# Computed Effects of Mutations in a Minibinder against a Rickettsiales Transpeptidase

## The site and the starting design

The most distinctive residue of this site was a glutamate held between a cysteine and a tyrosine, on a loop leading into a strand with two more acidic residues. It belonged to the target, a transpeptidase from a Rickettsiales bacterium; the sequence shown may be one domain of the protein. The binder was a 65-residue minibinder. The binding changes reported here are predictions from a computational model, as are the structures; none was observed in an experiment, and whether any design binds is unknown.

Target sequence: MNLFVKKSHKKNITYVWHEKKKFICFVGKNGIGFKKREGDLITPKGRFKLIKIFYKKKELNQINTIIPKVEIKKNFAWCTDSRNKKYNSLISKPYGCEYEDLFRKDNLYDIFIILDFNYNSPIKYKGSAIFLHCSESKTKFTEGCIAMSKKDLLKLIPHITSSSNLIIN

Starting binder sequence: MPLQFRFRRSRATGALHGVFVNGRFFSAPDGTLSRRELERFLRERARLSERDIRRVLREFERLRR

Modelled complex:
Amino acid sequence: MNLFVKKSHKKNITYVWHEKKKFICFVGKNGIGFKKREGDLITPKGRFKLIKIFYKKKELNQINTIIPKVEIKKNFAWCTDSRNKKYNSLISKPYGCEYEDLFRKDNLYDIFIILDFNYNSPIKYKGSAIFLHCSESKTKFTEGCIAMSKKDLLKLIPHITSSSNLIIN
Amino acid sequence: MPLQFRFRRSRATGALHGVFVNGRFFSAPDGTLSRRELERFLRERARLSERDIRRVLREFERLRR
């Protein structure tokens, strides 16, 4: 039901836990903490809903979920511009704001889940675009997201419900 | 009249992925901004002077290191 993100200080490895199973993950370069602003490289501590799954069309047959899912179109982006009224929400290009492209050439956004960090009535400059997404073999850190292998993410997705939380401590 | 520009890094990788110039934002579709893509945007879309293009490219190279 709930997922937990915890750092093992002995091994200096961060894990996503589901029940008794653990999966390696990568977090912001400055670790887990109280996120104060855009670009602080912190993965926010807290309790977050997993709102919906974004996926590339090629992944559809592997996704078994009861939460909302959205196919990533080539013109989809996420507004990271705290001056814009669509801050921390999905936009379609062309759009006049600073944004993160969602249709990436690499595999990092093949599947991702948006968290409700600063999502409802977002506080400007507090932070945006905090996702649970795929990692690649070269992934060491993120800018504040949580990254894990696509294989492991696909194992977790069937267990996520509308009442599930990602608890980052 | 004054040149205003700001680079942005990808949330996924930390790489320089986009630039805001005088009210317009450009981002690399593959998440990593190349010098060639940046220069094309500055010249063709932002229509900056060669002097201003050099200023932006200099900062780009500094931030990439």

The glutamate was target Glu98, followed by Tyr99, Glu100 and Asp101. In the starting model, binder Arg6 and Arg8 on strand 1 both formed salt bridges with Glu98, although Arg6 also lay near the like-charged target Arg83. Binder Phe20 (strand 2) and Phe25 (strand 3) packed against Glu98, and Phe25 also reached Tyr99. Binder His17 hydrogen bonded to the backbone of Tyr99, Ser27 to Asp101, and Ser10 to Glu100 and Arg104. Binder Arg11 lay against Glu100, and Ala12 sat on Leu108 and Tyr109. This design was the first baseline.

## S34T

Ser34 sat in a binder loop and had no steady contact with the target. S34T was predicted to render the binder about as potent as the baseline, which was retained. Thr34 made no steady contact either. The two side chains are both small and carry a hydroxyl, so a near-neutral result was plausible at a position away from the interface.

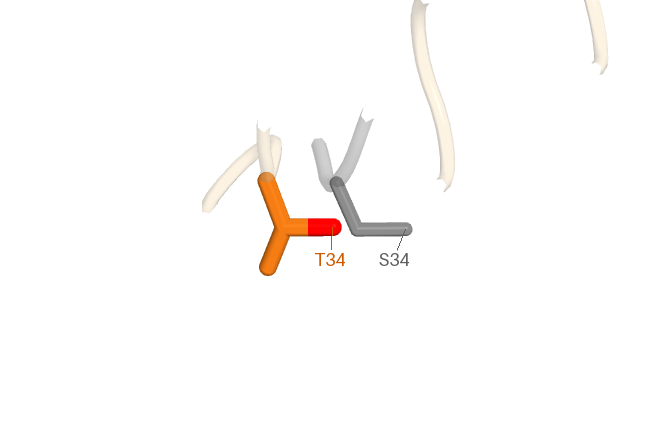
Close-up of S34T, with the old side chain in gray and the new one in orange; no target residue, which would be blue, is close enough to be drawn. These views use one predicted model apiece and draw its polar contacts as dashes; the text follows the consensus of the predictions, so the two can differ.

## F7L

Phe7 lay on strand 1 between Arg6 and Arg8 but had no steady target contact itself. With F7L applied, contact with the target was predicted to strengthen greatly, and the mutant became the new baseline. Leu7 still did not touch the target. Elsewhere, binder Ala12 now packed against target Arg104, and Phe20 against Cys97. The smaller, non-aromatic side chain may have suited the binder's own packing better, an indirect effect the contacts cannot confirm.

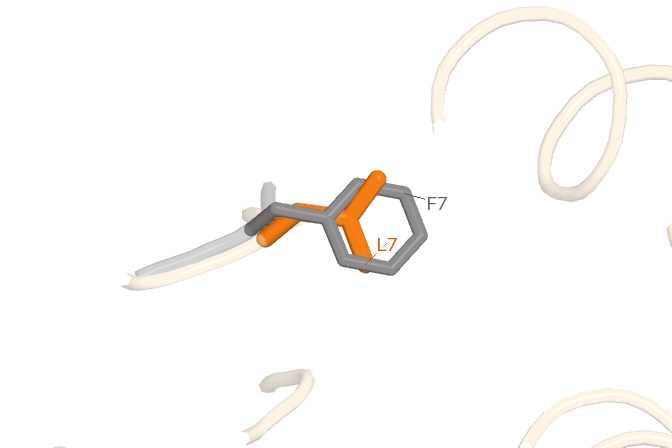
Close-up of F7L; no target residue is close enough to be drawn.

## R9I/R11I/F25L

This mutant changed three interface positions. Arg9, on strand 1, made only slight contact with target Glu100 and Glu143. Arg11, in the following loop, formed a salt bridge with Glu38, packed against Thr80 and Glu100, and hydrogen bonded to Glu100 through its backbone. Phe25 packed against Cys97, Glu98 and Tyr99. Together, the mutations seemed to diminish predicted affinity severely, and the baseline stood. The model did not settle on a reliable placement, so no new contacts could be read. Removing two positive charges beside an acidic surface probably contributed, but the shares of the three mutations cannot be separated.

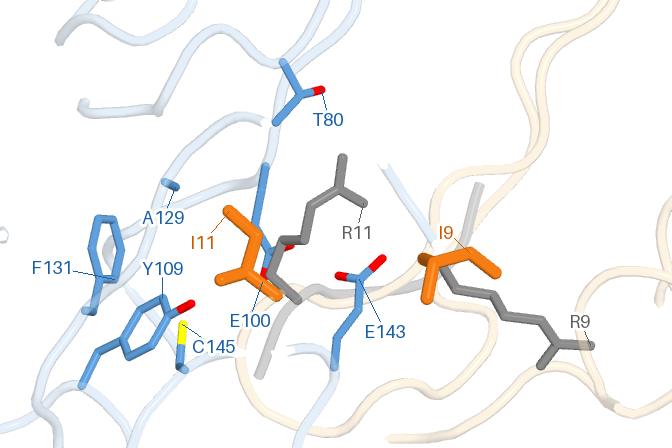
Close-up of R9I and R11I, with target residues including Thr80, Glu100 and Glu143 drawn.

## R9G

Here Arg9 was changed alone, from the same slight contacts with Glu100 and Glu143. Introducing R9G gave a large predicted decline in binding, and the baseline was kept. Again, no dependable placement emerged. Glycine has neither the charge nor the reach of arginine, so the loss of a positive group near two target glutamates is a reasonable, though unproven, explanation.

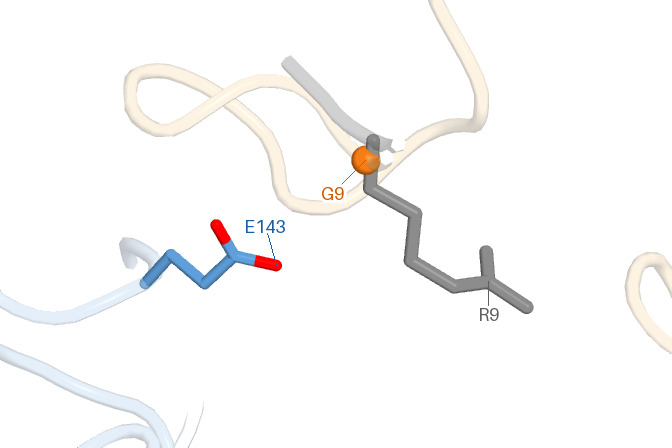
Close-up of R9G, with target Glu143 drawn.

## G14T/H17Y/G23A

Gly14 and Gly23 were loop residues lying close to target Glu143 and Gly96, respectively. His17, on strand 2, lightly touched Tyr99, Glu100 and Asp101. G14T/H17Y/G23A on the target: probable severe impairment, by prediction, with no change of baseline. The mutant's position on the target was too uncertain to interpret. All three side chains became larger, which may have crowded the interface, but no single mutation can be held responsible.

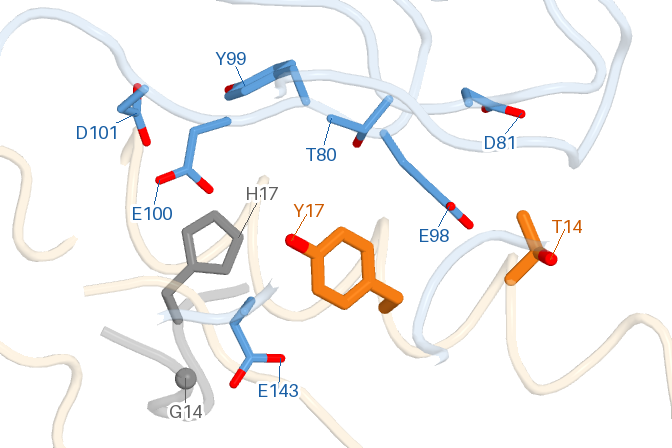
Close-up of G14T and H17Y, with the mutant laid onto the earlier design's pose and target residues including Glu98, Tyr99 and Glu143 drawn.

## R6W/F20Y/F25K

Before mutation, Arg6 formed a salt bridge with Glu98 and packed against it, with Arg83 nearby. Phe20 packed against Cys97 and Glu98, and Phe25 against Cys97, Glu98 and Tyr99. The triple mutant was predicted to be less potent than the baseline, which remained in place. Lys25 gained a salt bridge with Glu98, but Trp6 and Tyr20 had no steady target contact. The binder also shifted: Arg9 now packed against Leu41 and Glu143, and Arg11 formed a salt bridge with Glu100, while Arg8 lost its packing on Glu98 and Ser10 its hydrogen bonds to Glu100 and Arg104. The new charge pair apparently did not compensate for these losses, whose individual causes remain unresolved.

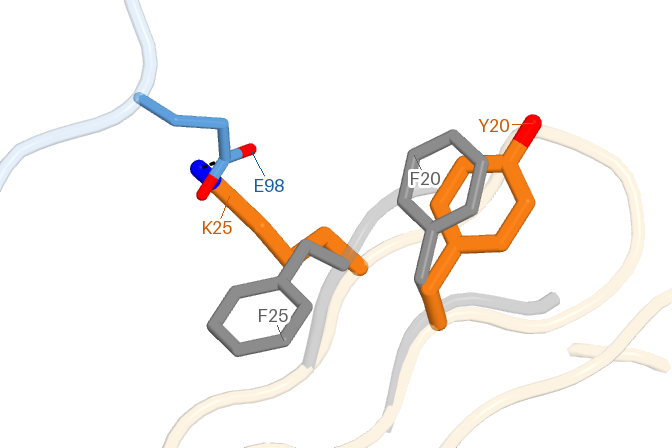
Close-up of F20Y and F25K, with the old binder laid onto the new pose and target Glu98 drawn.

## S27F

Ser27, on strand 3, hydrogen bonded to target Asp101. When S27F was applied, contact with the target was predicted to weaken, and the mutant was not carried forward. Phe27 found no steady partner. Arg9 gained packing on Leu41 and Glu143, and Arg11 a backbone-to-backbone hydrogen bond with Glu143. In exchange, Arg8 no longer packed on Glu98, and Ala12 lost its backbone hydrogen bond to Glu100 and its packing on Arg104. A bulky, nonpolar ring cannot replace serine's hydrogen bond to an acidic residue, which probably explains part of the decline.

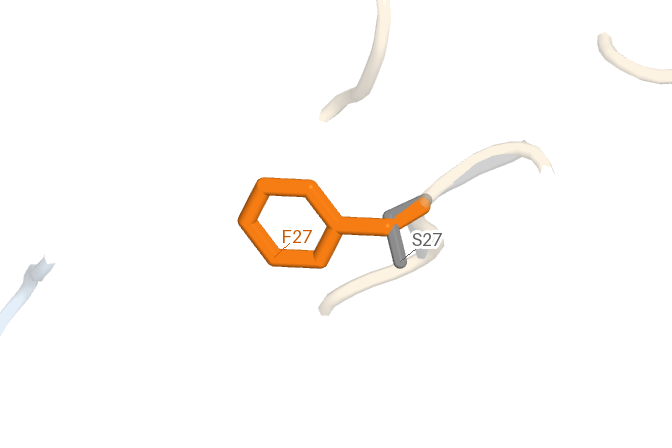
Close-up of S27F, with the old binder laid onto the new pose; no target residue is close enough to be drawn.

## F25Y

Phe25 packed against Cys97, Glu98 and Tyr99, and this mutation added only a hydroxyl to its ring. F25Y seemed to diminish predicted affinity, leaving the baseline as it was. Tyr25 kept all three packing contacts and gained a hydrogen bond to the backbone of Tyr99. Binder Ala12, however, no longer packed on Arg104. The contacts do not adequately explain the decline.

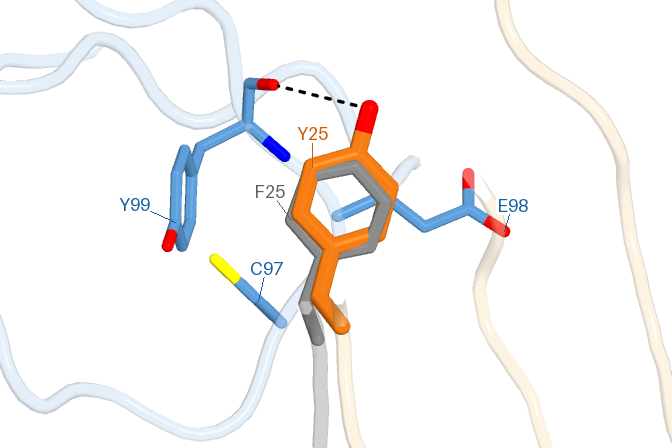
Close-up of F25Y, with target Cys97, Glu98 and Tyr99 drawn.

## F25I

The same phenylalanine was next replaced by a branched aliphatic residue. Introducing F25I produced a predicted decline in binding, and the baseline was unchanged. Ile25 had no steady target contact, and the pose shifted. Arg9 gained packing on Leu41, and Arg11 a backbone-to-backbone hydrogen bond with Glu143, but Ser10 lost its hydrogen bonds to Glu100 and Arg104, and Ala12 its backbone hydrogen bond to Glu100. Isoleucine is hydrophobic but lacks a flat aromatic ring, which may be why it did not hold the same surface.

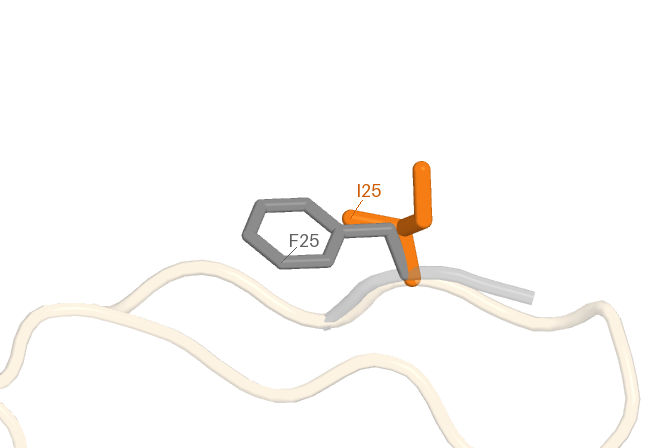
Close-up of F25I, with the old binder laid onto the new pose; no target residue is close enough to be drawn.

## A12Q/G14P/F25R

Ala12, in the loop after strand 1, hydrogen bonded to Glu100 through its backbone and packed against Arg104, Leu108 and Tyr109. Gly14 made slight contact with Glu143, and Phe25 held its usual three neighbors. A12Q/G14P/F25R on the target: probable severe impairment, as modelled, so the baseline stayed. No trustworthy placement was obtained. Bulk at position 12, a rigid proline at 14 and the loss of the ring at 25 are all possible causes, and this mutant cannot rank them.

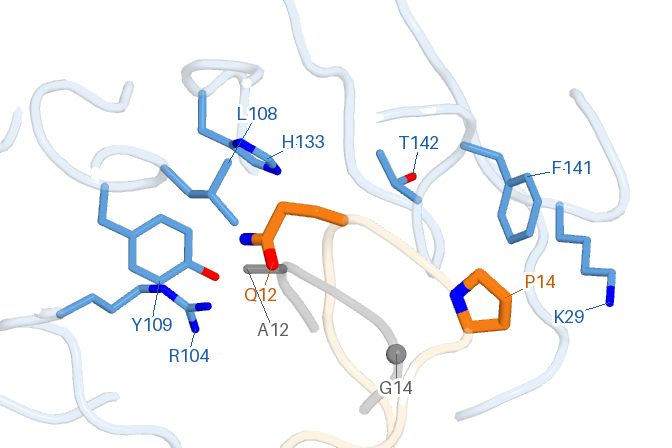
Close-up of A12Q and G14P, with target residues including Arg104, Leu108 and Tyr109 drawn.

## T13D

Thr13, in the same loop, lay near target Arg104, Asp106 and Leu108 without firm contact. T13D was predicted to render the binder less potent than the baseline, which was kept. Asp13 formed a salt bridge with Arg104 and packed on Leu108, but also approached the like-charged Asp106. Arg11 gained a backbone-to-backbone hydrogen bond with Glu143, and Ser27 packed on Tyr99, while Phe20 lost its contact with Cys97. Repulsion from Asp106 may have offset the attraction to Arg104.

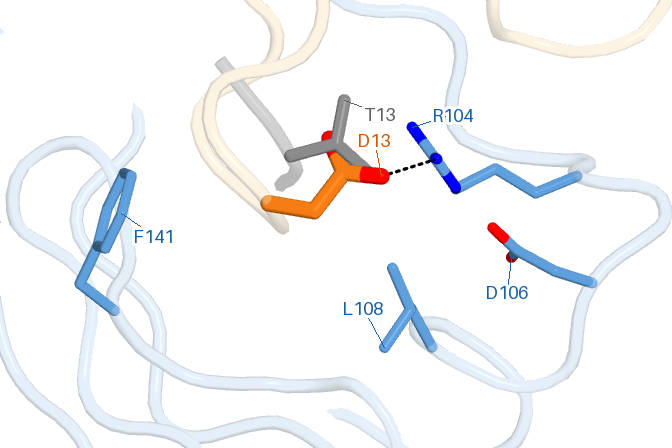
Close-up of T13D, with target residues including Arg104, Asp106 and Leu108 drawn.

## R8N

Arg8, on strand 1, formed a salt bridge with target Glu98 and packed against it. With R8N applied, contact with the target was predicted to strengthen, and this mutant became the new baseline. Asn8 hydrogen bonded to Glu98 and still packed on it. A shorter, neutral polar side chain seemingly sufficed here, perhaps because Arg6 already offered Glu98 a positive charge.

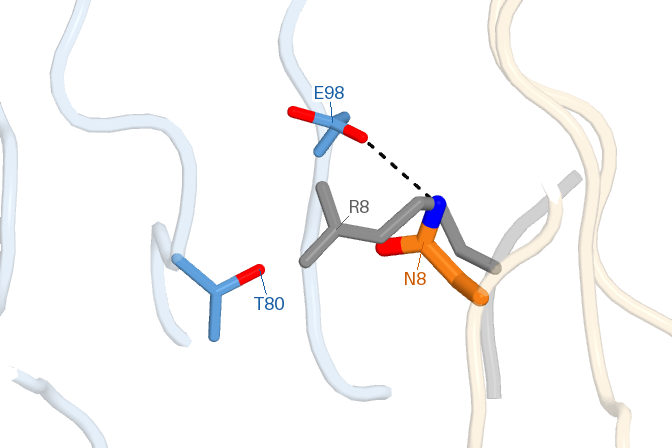
Close-up of R8N, with target Thr80 and Glu98 drawn.

## F25G

In the new baseline, Phe25 still packed against Cys97, Glu98 and Tyr99. F25G seemed to diminish predicted affinity severely and was not carried forward. Gly25 kept only a backbone hydrogen bond to Tyr99. Nearby, His17 packed on Glu100, Phe20 on Gly96 and Ser27 on Tyr99, whereas Ala12 lost Leu108. Glycine has no side chain to cover the surface the ring had occupied, a likely reason for the large loss.

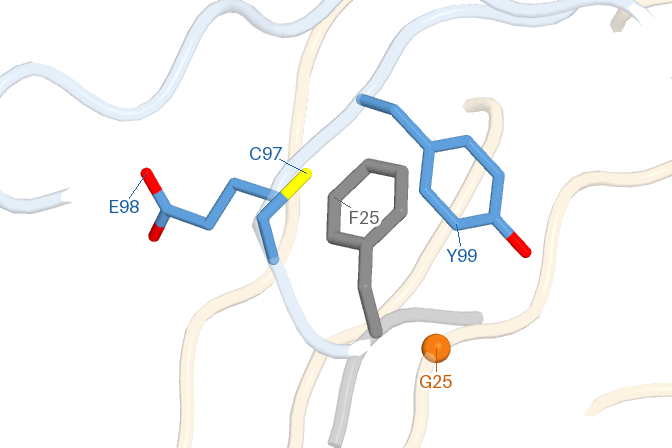
Close-up of F25G, with target Cys97, Glu98 and Tyr99 drawn.

## S49P

Ser49 sat in a loop with no steady target contact. Introducing S49P gave essentially no predicted shift in binding, and the baseline was retained. Pro49 likewise made no steady contact, consistent with a position remote from the interface.

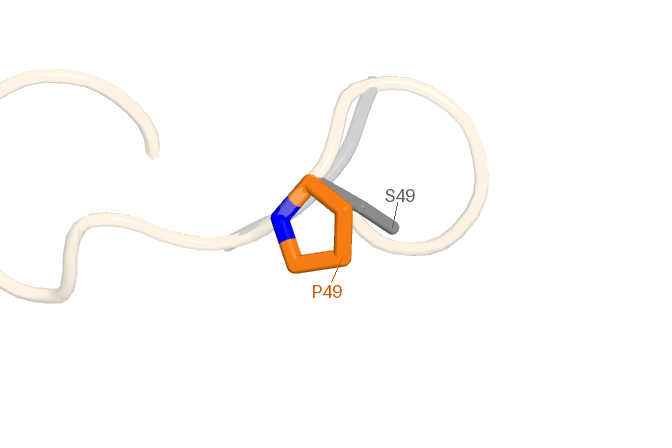
Close-up of S49P, with the old binder laid onto the new pose; no target residue is close enough to be drawn.

## A28S/L38V/I53V

Ala28 was a loop residue, Leu38 lay in helix 1 and Ile53 in helix 2; none had a steady target contact. A28S/L38V/I53V on the target: probable improvement, by prediction, and the mutant became the new baseline. The three new residues also stayed clear of the target. Elsewhere, Arg6 gained a salt bridge with Asp81, and His17 a hydrogen bond to the backbone of Tyr99. The changes presumably acted indirectly, but which of them mattered is unknown.

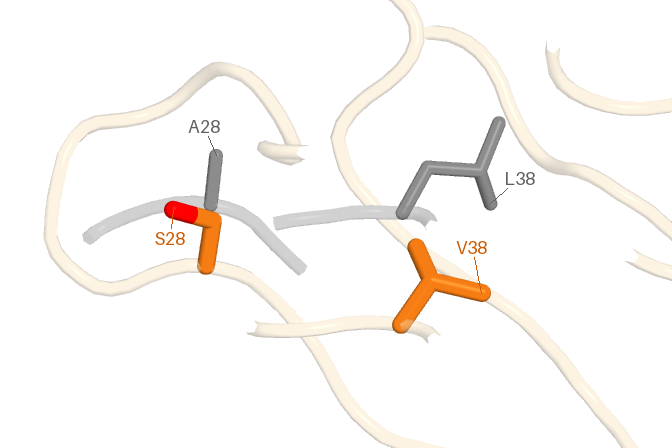
Close-up of A28S and L38V; no target residue is close enough to be drawn.

## R6Q

Arg6 now formed salt bridges with both Asp81 and Glu98 and packed on Glu98 and Arg83, despite the like charge of Arg83. R6Q was predicted to render the binder less potent than the baseline, which was kept. Gln6 packed only on Glu98, and His17 lost its hydrogen bond to the backbone of Tyr99. Glutamine is polar but uncharged, so it could not replace the two salt bridges, a probable source of the decline.

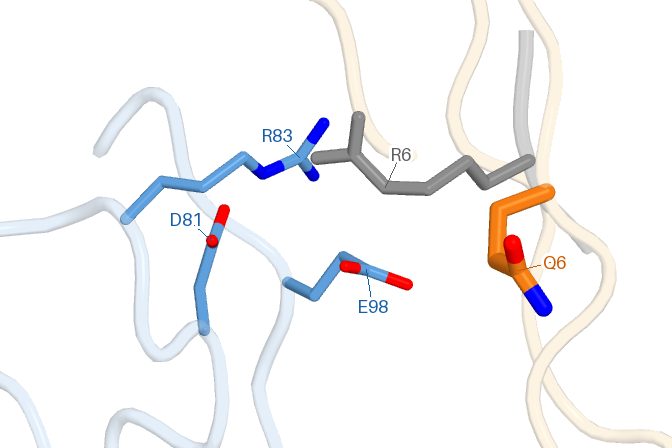
Close-up of R6Q, with target Asp81, Arg83 and Glu98 drawn.

## The overall best design

The best design carried F7L/R8N/A28S/L38V/I53V and was predicted to bind far better than the starting design.

Final binder sequence: MPLQFRLNRSRATGALHGVFVNGRFFSSPDGTLSRREVERFLRERARLSERDVRRVLREFERLRR

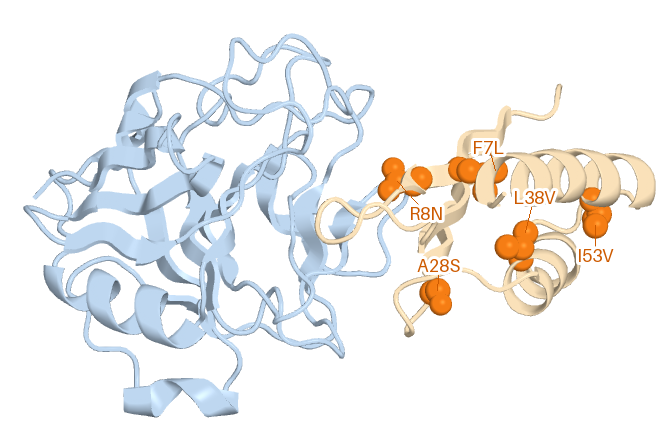
The whole final complex, with the target in pale blue, the binder in pale orange, and the side chains that differ from the start shown as orange spheres.

## What this target wants from a binder

The predictions favor a binder that meets the acidic surface around Glu98 with a few well-placed positive and polar groups, alongside an aromatic ring. Position 6 favored arginine, which paired with Asp81 and Glu98; uncharged glutamine was predicted to be weaker. Position 8 favored the smaller, neutral asparagine, so more positive charge was not always better. Arginine was also favored at position 9, despite its slight contacts.

Position 25 was the most thoroughly tested, and phenylalanine outperformed every replacement. Tyrosine, isoleucine and glycine were each predicted to be worse alone; leucine, lysine and arginine appeared only in weaker combinations. Position 27 favored a small hydroxyl side chain facing Asp101 over a bulky ring. At position 13, an acidic residue is best avoided, given nearby Asp106.

Other preferences are less certain. Arg11, Ala12, His17 and Phe20 contact the target in the final model, but were replaced only alongside other residues, so keeping them is a cautious choice rather than an isolated finding. The same caution applies to Gly14 and Gly23. Finally, F7L and the A28S/L38V/I53V combination suggest that residues without target contact can still matter, whereas the changes tested at positions 34 and 49 made little predicted difference.